Designing a helical minibinder for plant Mediator subunit 11

The site on subunit 11 of the Mediator of RNA polymerase II transcription, from flowering plants (Mesangiospermae), poses a problem of mixed chemistry. Its helices display long stretches of hydrophobic side chains, interrupted by charged and polar ones. A binder must cover the former while leaving the latter access to water or a suitable partner. Nothing here rests on measurement: every structure and outcome is computed.

Target sequence: MASQFGPRISSVNSMDSQSQNTSLQRLHHVEKRIIRVLELAGGIMDELSNSTGPRVEVVNSHCREFMQSIKDIQVTLREEIKSACEYRPFEKCDYSSRIANEICCKKLEYVIEQLDSMKQSIEQYHNAV

Starting binder sequence: MSKELEEYIKEFLKVAQEFAEEIIELRAEFEEKLEKSSDPEEIEEITKEYLEKIIEIVERAKSVFKDILLKILEELEKEK

The two are predicted to dock like this:
Amino acid sequence: MASQFGPRISSVNSMDSQSQNTSLQRLHHVEKRIIRVLELAGGIMDELSNSTGPRVEVVNSHCREFMQSIKDIQVTLREEIKSACEYRPFEKCDYSSRIANEICCKKLEYVIEQLDSMKQSIEQYHNAV
Amino acid sequence: MSKELEEYIKEFLKVAQEFAEEIIELRAEFEEKLEKSSDPEEIEEITKEYLEKIIEIVERAKSVFKDILLKILEELEKEK
């Protein structure tokens, strides 16, 4: 009988690091990377709008990070799908509430704001002429 | 900024917007299916389907993003 079966001390923190890599946590990780991709897209657009001219090495660096983030999403999703046959309980009762608060209210709103910022930068450039 | 560079930038923005919109729509569909299910095995299958659809969107967008970014970089190098 192992001693770690007895206590359920703040196990949430340890479980998150290793044994709690659930489908919900992997889904959350994938969605976080999607937000990062769009943040990098905004960074590319911001440097292209630089008033003293775009710095090619900065644009190139952002483009490399952007494409790497897309590749990371592909790798993560394929690993998640391969691992999906392992039995892991999915906790429905918390999922919808938690997703509505974290994804829709924060992360997806941020994506929309980034897209609006890019549109405004392009429009300001045209109007400044 | 050259006319070609401006056109590639607009296309990059358009593709990024479409990518975000597809994810948002897919997310809404996923949440709708979850609300209709109480079976843990069905919920896991719905989640797997959602992840598979995300990978389809990413794979479709990846080559388009790569092509546009290479053209943007190429146009920037012409100014040096």
């Amino acid at each position: 009988m192992a001693s770690q079966f007895g206590p359920r001390i703040s196990s949430v923190n340890s479980m998150d690091s290793q044994s709690q890599n659930t489908s919900l946590q992997r889904l959350h990780h994938v969605e976080k990377r999607i937000i990062r991709v769009l943040e990098l897209a905004g960074g590319i657009m911001d440097e292209l709008s630089n008033s003293t001219g775009p710095r090619v090495e900065v644009v190139n660096s952002h483009c490399r990070e952007f494409m790497q983030s897309i590749k990371d999403i592909q790798v993560t999703l394929r690993e998640e799908i391969k691992s999906a046959c392992e039995y892991r309980p999915f906790e429905k009762c918390d999922y919808s509430s938690r997703i509505a608060n974290e994804i829709c209210c924060k992360k997806l709103e941020y994506v929309i704001e980034q897209l609006d910022s890019m549109k405004q930068s392009i429009e300001q450039y045209h109007n400044a002429v | 900024m050259s006319k070609e560079l401006e056109e590639y930038i607009k296309e990059f923005l358009k593709v990024a917007q479409e990518f975000a919109e597809e994810i948002i729509e897919l997310r809404a569909e996923f949440e709708e299916k979850l609300e209709k299910s109480s079976d843990p095995e069905e919920i896991e299958e719905i989640t797997k389907e959602y992840l598979e659809k995300i990978i389809e969107i990413v794979e479709r967008a990846k080559s388009v993003f790569k092509d546009i970014l290479l053209k943007i970089l190429e146009e920037l190098e012409k100014e040096k």

The binder has 80 residues and two helices, the first running from the amino terminus to a short loop around its Ser37. A script chooses the swaps, always in the binder. Each design is built from and compared with the best so far, called the incumbent, which is initially the starting sequence.

1. Consider glutamine in place of Ile43, alanine in place of Ile54, aspartate in place of Glu59 and alanine in place of Leu69. Together they hurt predicted binding, and no reliable complex emerges. Binder Ile43 originally touches target Phe90 and Lys92, Ile54 meets target Ile34 and Leu77, and Leu69 rests against target Ile44, Cys63, Phe66 and Met67. Lost hydrophobic bulk is a plausible cause, though shortening Glu59 may also disturb its salt bridge with target Arg78.

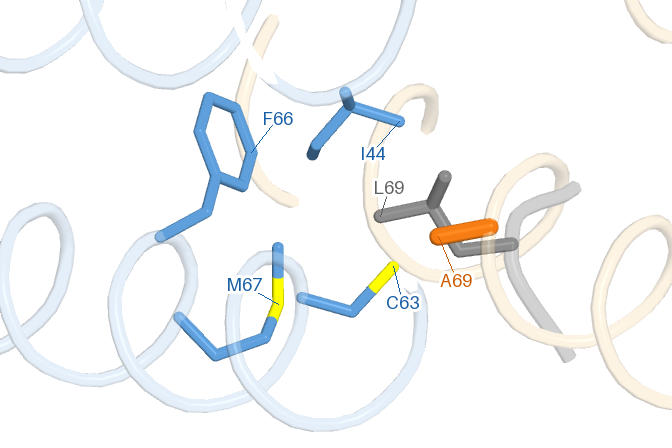
Alanine in place of binder Leu69, near target Ile44, Cys63, Phe66 and Met67, with the old side chain gray, the new one orange and target residues blue. Each close-up shows one of several predicted models, with close polar atoms joined by dashes; the description keeps to bonds found in a majority of the models.

2. With the incumbent as baseline, methionine in place of Gln17 leaves predicted affinity about level. Methionine keeps the contact with target Leu115 and adds Asp116, while the binder's contacts with target Tyr95 and Ile81 lapse elsewhere. Extra hydrophobicity here apparently offers little, and the swap is dropped.

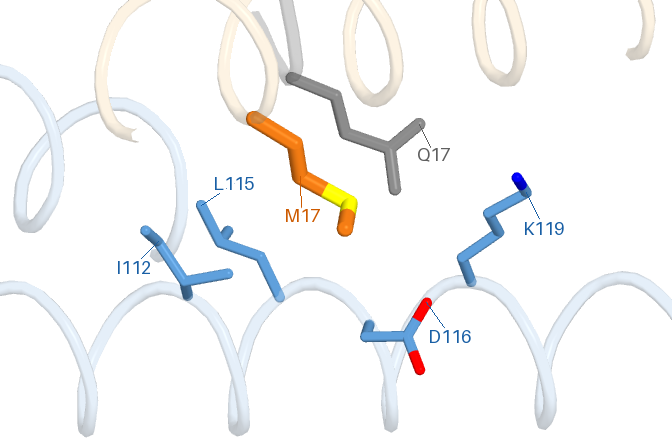
Methionine in place of binder Gln17, near target Ile112, Leu115, Asp116 and Lys119.

3. The design with tryptophan in place of Glu59 is expected to bind more weakly than the incumbent. Its placement on the target is uncertain. A neutral indole cannot reproduce the salt bridge with target Arg78, and its bulk may be awkward here; the two effects cannot be separated.

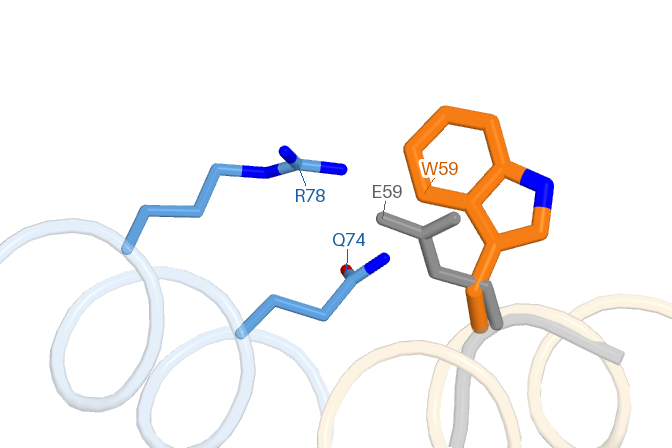
Tryptophan in place of binder Glu59, laid onto the earlier design's pose beside target Gln74 and Arg78.

4. With arginine in place of Ile55, predicted binding improves, and this design becomes the incumbent. Isoleucine lies against target Leu77 and Arg78, whereas arginine reaches Ile81, presumably using its aliphatic stem. Binder Val58 picks up target Leu77, but the salt bridge from binder Glu59 disappears, as do contacts with target Leu115 and Tyr95. This mixed exchange does not clearly explain the gain.

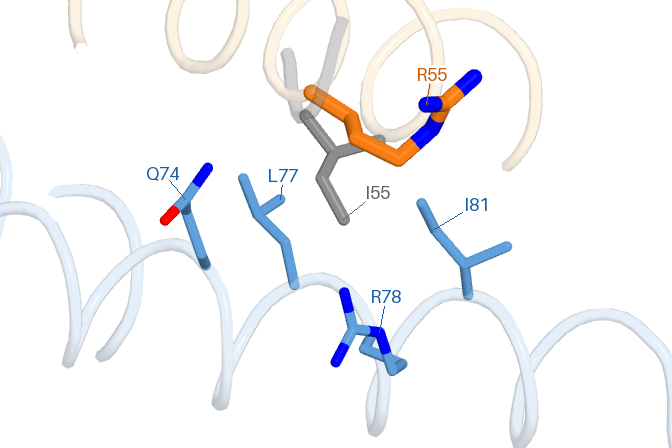
Arginine in place of binder Ile55, near target Gln74, Leu77, Arg78 and Ile81.

5. Given leucine in place of Lys62, the binder is predicted to engage the target far less readily, and it finds no dependable position. Lysine both leans on target Ile70 and hydrogen-bonds to Gln74. Leucine supplies only hydrocarbon, which suggests that this position needs a polar tip.

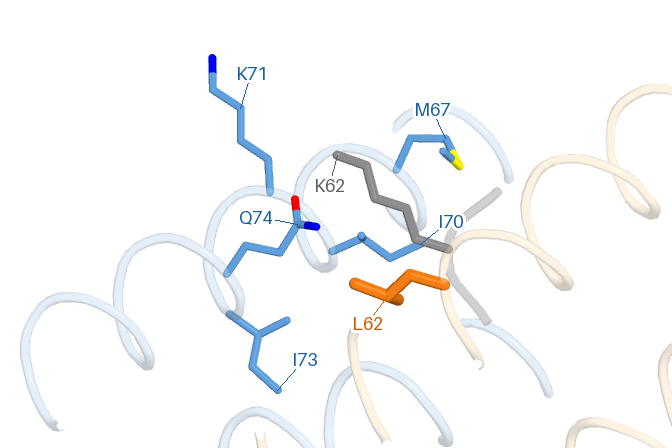
Leucine in place of binder Lys62, near target Met67, Ile70, Lys71 and Gln74.

6. The design with leucine in place of Glu44, methionine in place of Thr47 and asparagine in place of Tyr50 loses predicted affinity. Tyrosine covers target Leu27 and hydrogen-bonds to target Glu31; the shorter asparagine merely grazes Leu27. The new leucine finds no lasting partner, and methionine only brushes target Leu27 and Phe90. Removing the tyrosine is the likeliest cause, although it is not tested alone.

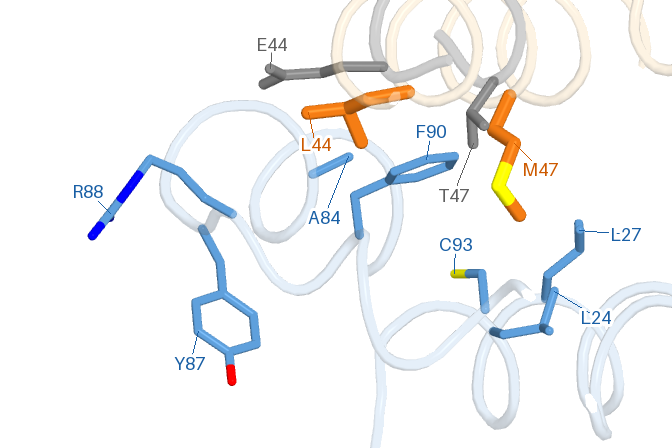
Methionine in place of binder Thr47 and leucine in place of Glu44, near target Leu24, Leu27, Ala84 and Phe90.

7. Consider next tyrosine in place of Arg27. It badly hurts predicted binding, leaving no credible arrangement of the two chains. Arginine forms a salt bridge with target Glu31, donates a hydrogen bond to the backbone of Asn101 and lies against Cys105. A rigid, uncharged ring probably cannot replace a flexible cation beside this carboxylate.

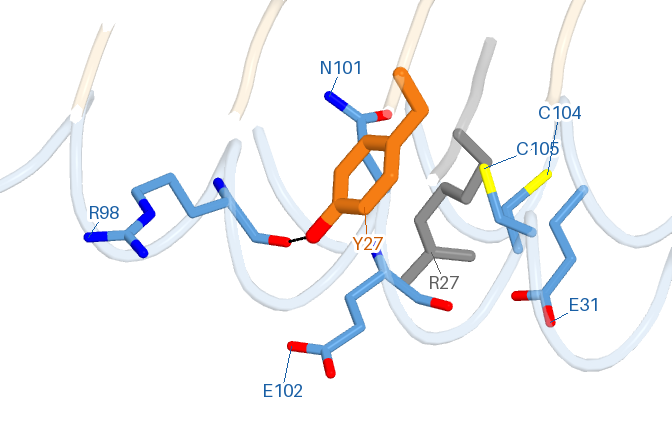
Tyrosine in place of binder Arg27, near target Glu31, Asn101, Cys104 and Cys105.

8. Against the incumbent, glutamine in place of Val58 sharply lowers predicted affinity. The complex can no longer be modelled with confidence. Valine sits against target Ile73 and Leu77, where a longer side chain ending in an amide would presumably be crowded and short of hydrogen-bonding partners.

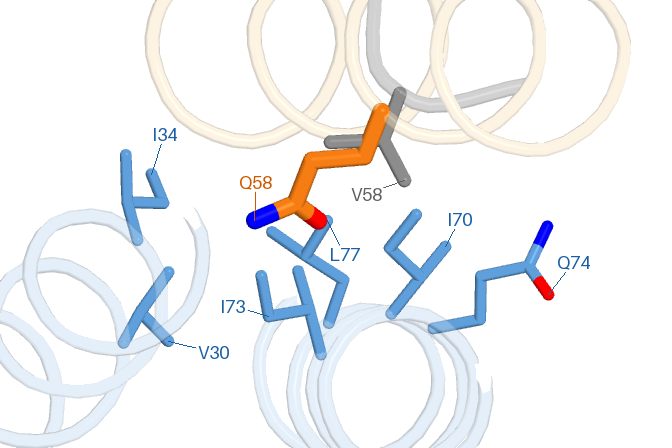
Glutamine in place of binder Val58, laid onto the earlier design's pose near target Ile70, Ile73, Gln74 and Leu77.

9. The design with glutamate in place of Lys62 is expected to bind more strongly, and it takes over as incumbent. Despite the reversed charge, it retains the contact with target Ile70 and the hydrogen bond to Gln74, whose amide can either donate or accept. Together with the leucine result, this points to a need for polarity rather than positive charge. The contacts do not show why glutamate outranks lysine.

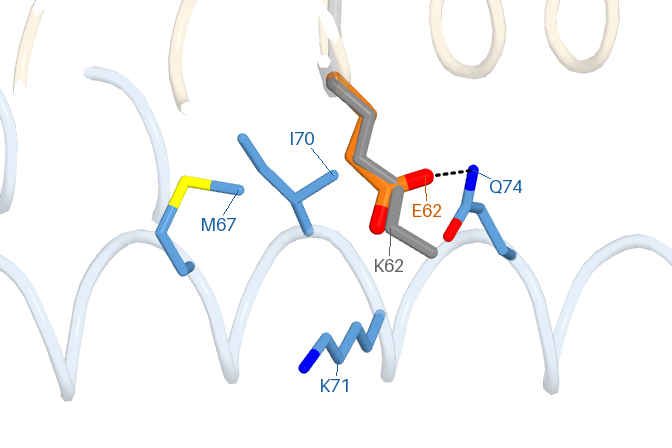
Glutamate in place of binder Lys62, near target Met67, Ile70, Lys71 and Gln74.

10. With lysine in place of Arg27, aspartate in place of Glu31 and leucine in place of Lys48, predicted binding improves, and all three swaps are carried forward. The new lysine preserves the salt bridge with target Glu31, hydrogen-bonds to Asn101 and lies along Cys104 and Cys105. Aspartate only skims target Asn101, while leucine takes over the contact with target Cys85. Elsewhere, binder Leu34 gains target Lys92 and binder Thr47 settles against Phe90. No single swap can be credited.

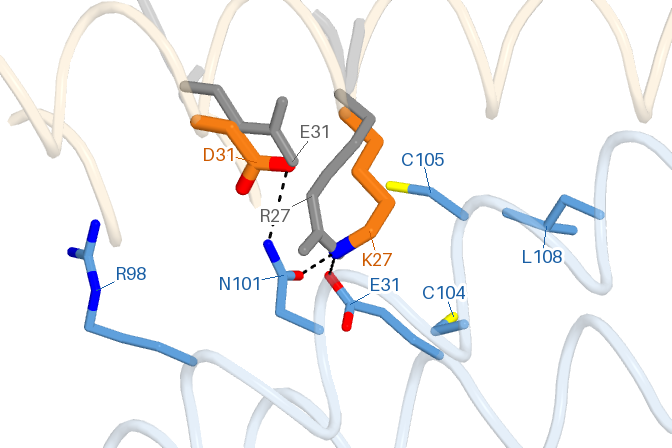
Lysine in place of binder Arg27 and aspartate in place of binder Glu31, near target Glu31, Asn101, Cys104 and Cys105.

11. Given phenylalanine in place of Leu69, the binder is predicted to engage the target much as before, so leucine stays. The ring meets the same target residues, Ile44, Cys63, Phe66 and Met67, but binder Phe12 loses target Phe66 and binder Phe65 loses Ile70. The patch seems to accept extra bulk at some cost to neighbouring packing.

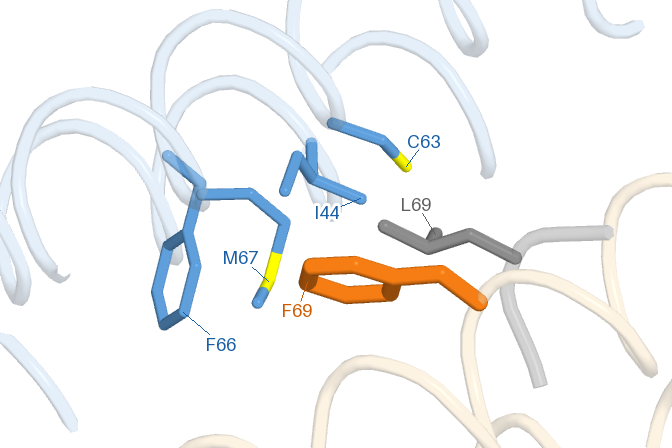
Phenylalanine in place of binder Leu69, near target Ile44, Cys63, Phe66 and Met67.

12. The design with leucine in place of Phe12, glycine in place of Gln17, isoleucine in place of Glu62 and tyrosine in place of Phe65 loses much of its predicted affinity. No trustworthy complex is obtained. Both phenylalanines normally contact target Phe66, so their replacement may disrupt an aromatic cluster, and glycine tends to weaken helices. Isoleucine, like leucine earlier, cannot hydrogen-bond to target Gln74. Any of these could contribute.

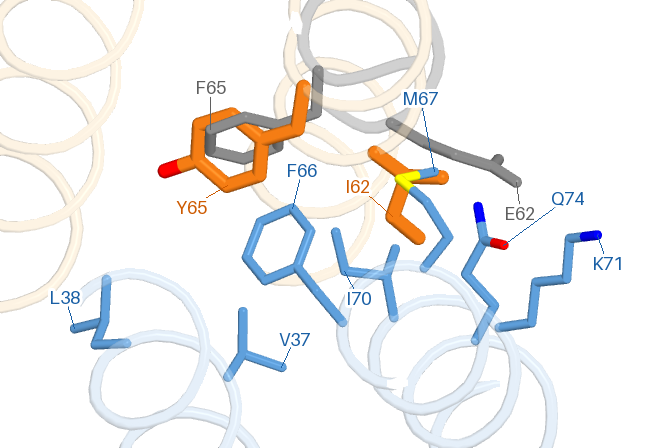
Isoleucine in place of binder Glu62 and tyrosine in place of Phe65, laid onto the earlier design's pose near target Phe66, Ile70 and Gln74.

13. Now consider leucine in place of Ile54. It scarcely changes predicted binding and is not retained. Either isomer contacts target Leu77, suggesting latitude in branching. Binder Gln17 gains a hydrogen bond to target Asp116 while binder Glu62 loses its bond to Gln74, so that particular bond may be dispensable amid compensating changes.

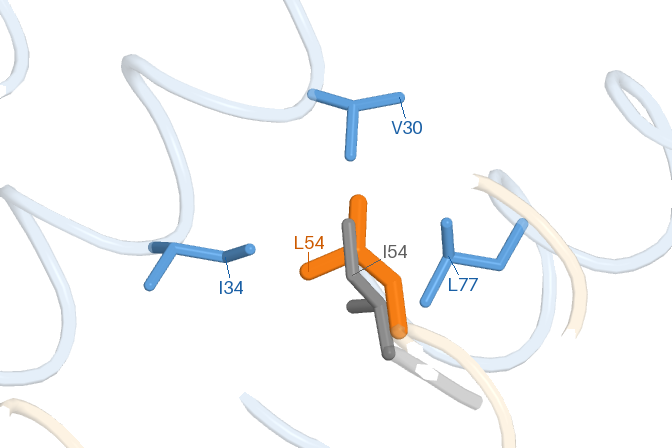
Leucine in place of binder Ile54, near target Val30, Ile34 and Leu77.

14. Relative to the incumbent, threonine in place of Leu13, phenylalanine in place of Glu52, arginine in place of Leu69 and glutamate in place of Leu73 greatly lower predicted affinity. The binder has no well-defined placement. Its Leu13 normally contacts target Met45 and Leu115, and its Leu73 meets target Val59, Asn60 and Cys63. Putting charges at positions 69 and 73, against largely nonpolar surface, is probably costly, though the swaps are not separated.

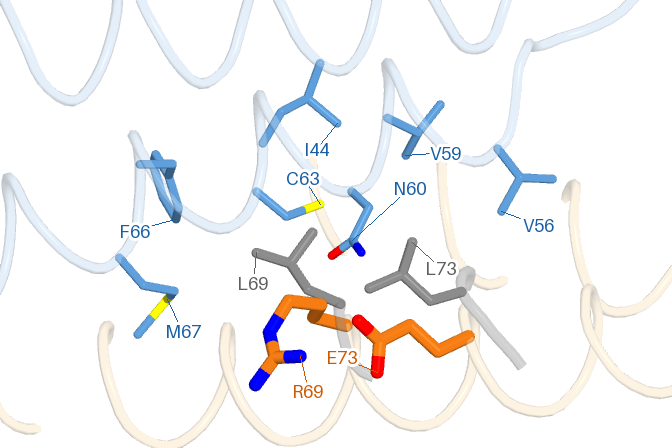
Arginine in place of binder Leu69 and glutamate in place of Leu73, laid onto the earlier design's pose near target Ile44, Val59, Cys63 and Phe66.

15. The design with glutamate in place of Ser37 is expected to bind on a par with the incumbent, which stands. Both loop residues make a backbone hydrogen bond with target Lys92, and the added carboxylate forms no salt bridge. The side chain therefore seems to matter little.

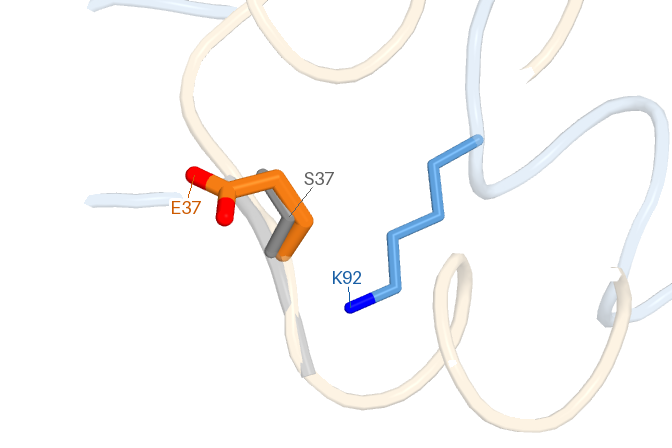
Glutamate in place of binder Ser37, beside target Lys92.

16. With histidine in place of Glu6, predicted binding remains comparable, and the swap is set aside. Histidine maintains the hydrogen bond and packing with target His126 and also touches Ile122. The added contact brings no evident benefit, perhaps because it lies at the end of the interface.

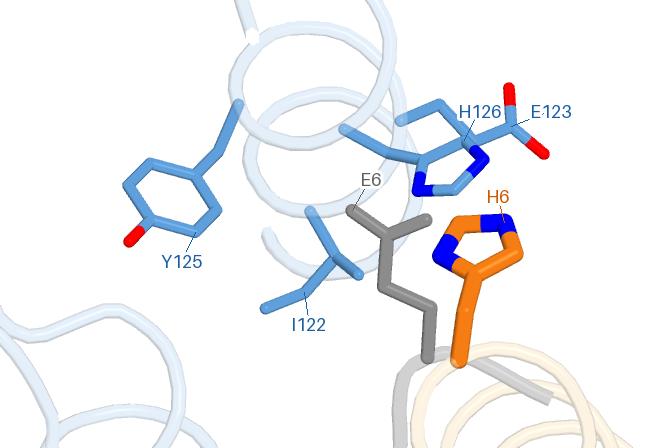
Histidine in place of binder Glu6, near target Ile122, Tyr125 and His126.

17. Given serine in place of Glu59, glycine in place of Lys66 and phenylalanine in place of Leu69, the binder is predicted to engage the target about as readily, and the incumbent remains. Its Glu59 already lacks the salt bridge, so serine may have little to forfeit. Glycine gives up most of the contact with target Met67. Phenylalanine occupies the same patch as before, again with binder Phe12 and Phe65 losing contacts.

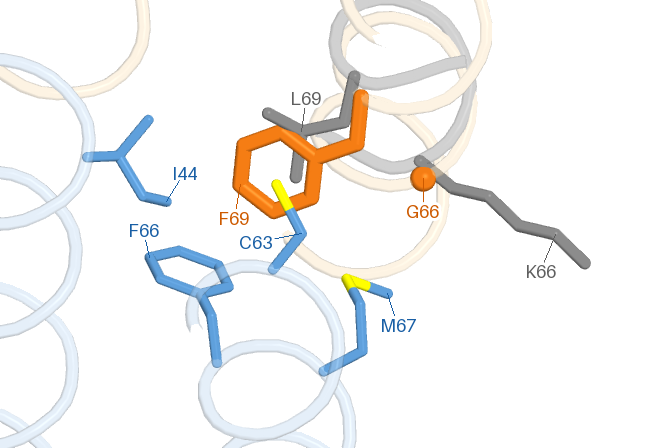
Phenylalanine in place of binder Leu69 and glycine in place of Lys66, near target Ile44, Cys63, Phe66 and Met67.

18. The design with lysine in place of Glu6, valine in place of Ala16, serine in place of Pro40 and leucine in place of Arg55 gains predicted affinity and becomes the incumbent. Valine reaches target Ala41 and Met118, where alanine made only glancing contacts with Leu38 and Leu115. Leucine spans target Gln74, Leu77, Arg78 and Ile81, and the salt bridge between binder Glu59 and Arg78 returns. Lysine gives up the hydrogen bond to target His126, and serine just grazes Phe90. Fuller packing at positions 16 and 55 is a reasonable explanation, but neither swap is isolated.

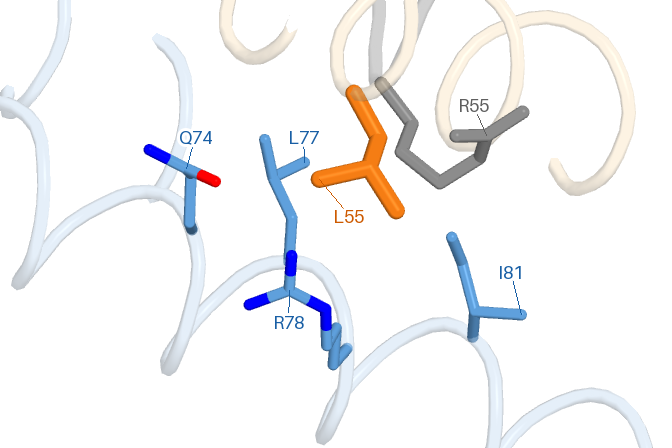
Leucine in place of binder Arg55, near target Gln74, Leu77, Arg78 and Ile81.

Design 18 is the best overall, with a confidently modelled interface and far stronger predicted binding than the start. It differs from the starting binder at Lys6, Val16, Lys27, Asp31, Ser40, Leu48, Leu55 and Glu62.

Final binder sequence: MSKELKEYIKEFLKVVQEFAEEIIELKAEFDEKLEKSSDSEEIEEITLEYLEKILEIVERAESVFKDILLKILEELEKEK

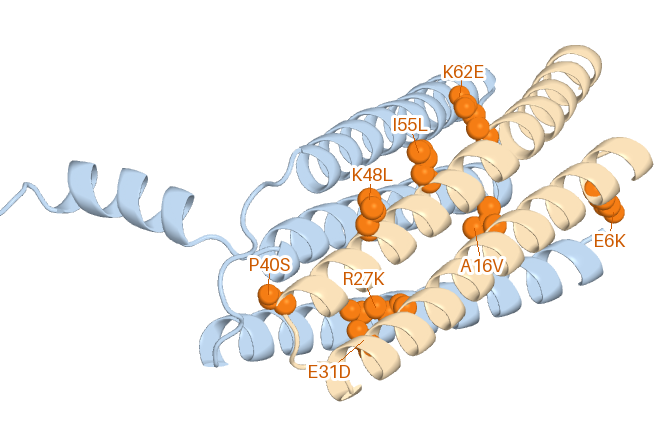
The whole final complex, with the target pale blue, the binder pale orange and side chains that differ from the start shown as orange spheres.

The predictions favor a continuous hydrophobic face across both binder helices. On the first, Phe12, Leu13 and Val16 cover the target surface around Ala41, Met45 and Met118. On the second, Leu51, Ile54, Leu55 and Val58 follow the target from Ile73 to Ile81, while Phe65, Leu69 and Leu73 cover the region around target Cys63 and Phe66. Binder position 58 appears to need a compact nonpolar residue; position 54 accepts either isoleucine or leucine, and position 69 either leucine or phenylalanine. At position 55, arginine outranks isoleucine, so reaching target Ile81 may matter more than hydrophobicity alone.

Among polar contacts, the predictions favor a flexible cation at binder position 27 and probably tyrosine at 50, both facing target Glu31, along with a polar tip at 62, preferably glutamate, facing target Gln74. Binder positions 6, 17 and 37 seem comparatively permissive. The swaps to avoid are tyrosine at 27, glutamine at 58, tryptophan at 59 and aliphatic residues at 62. On the less direct evidence of combined swaps, the predictions also argue against shrinking or charging the binder's hydrophobic face.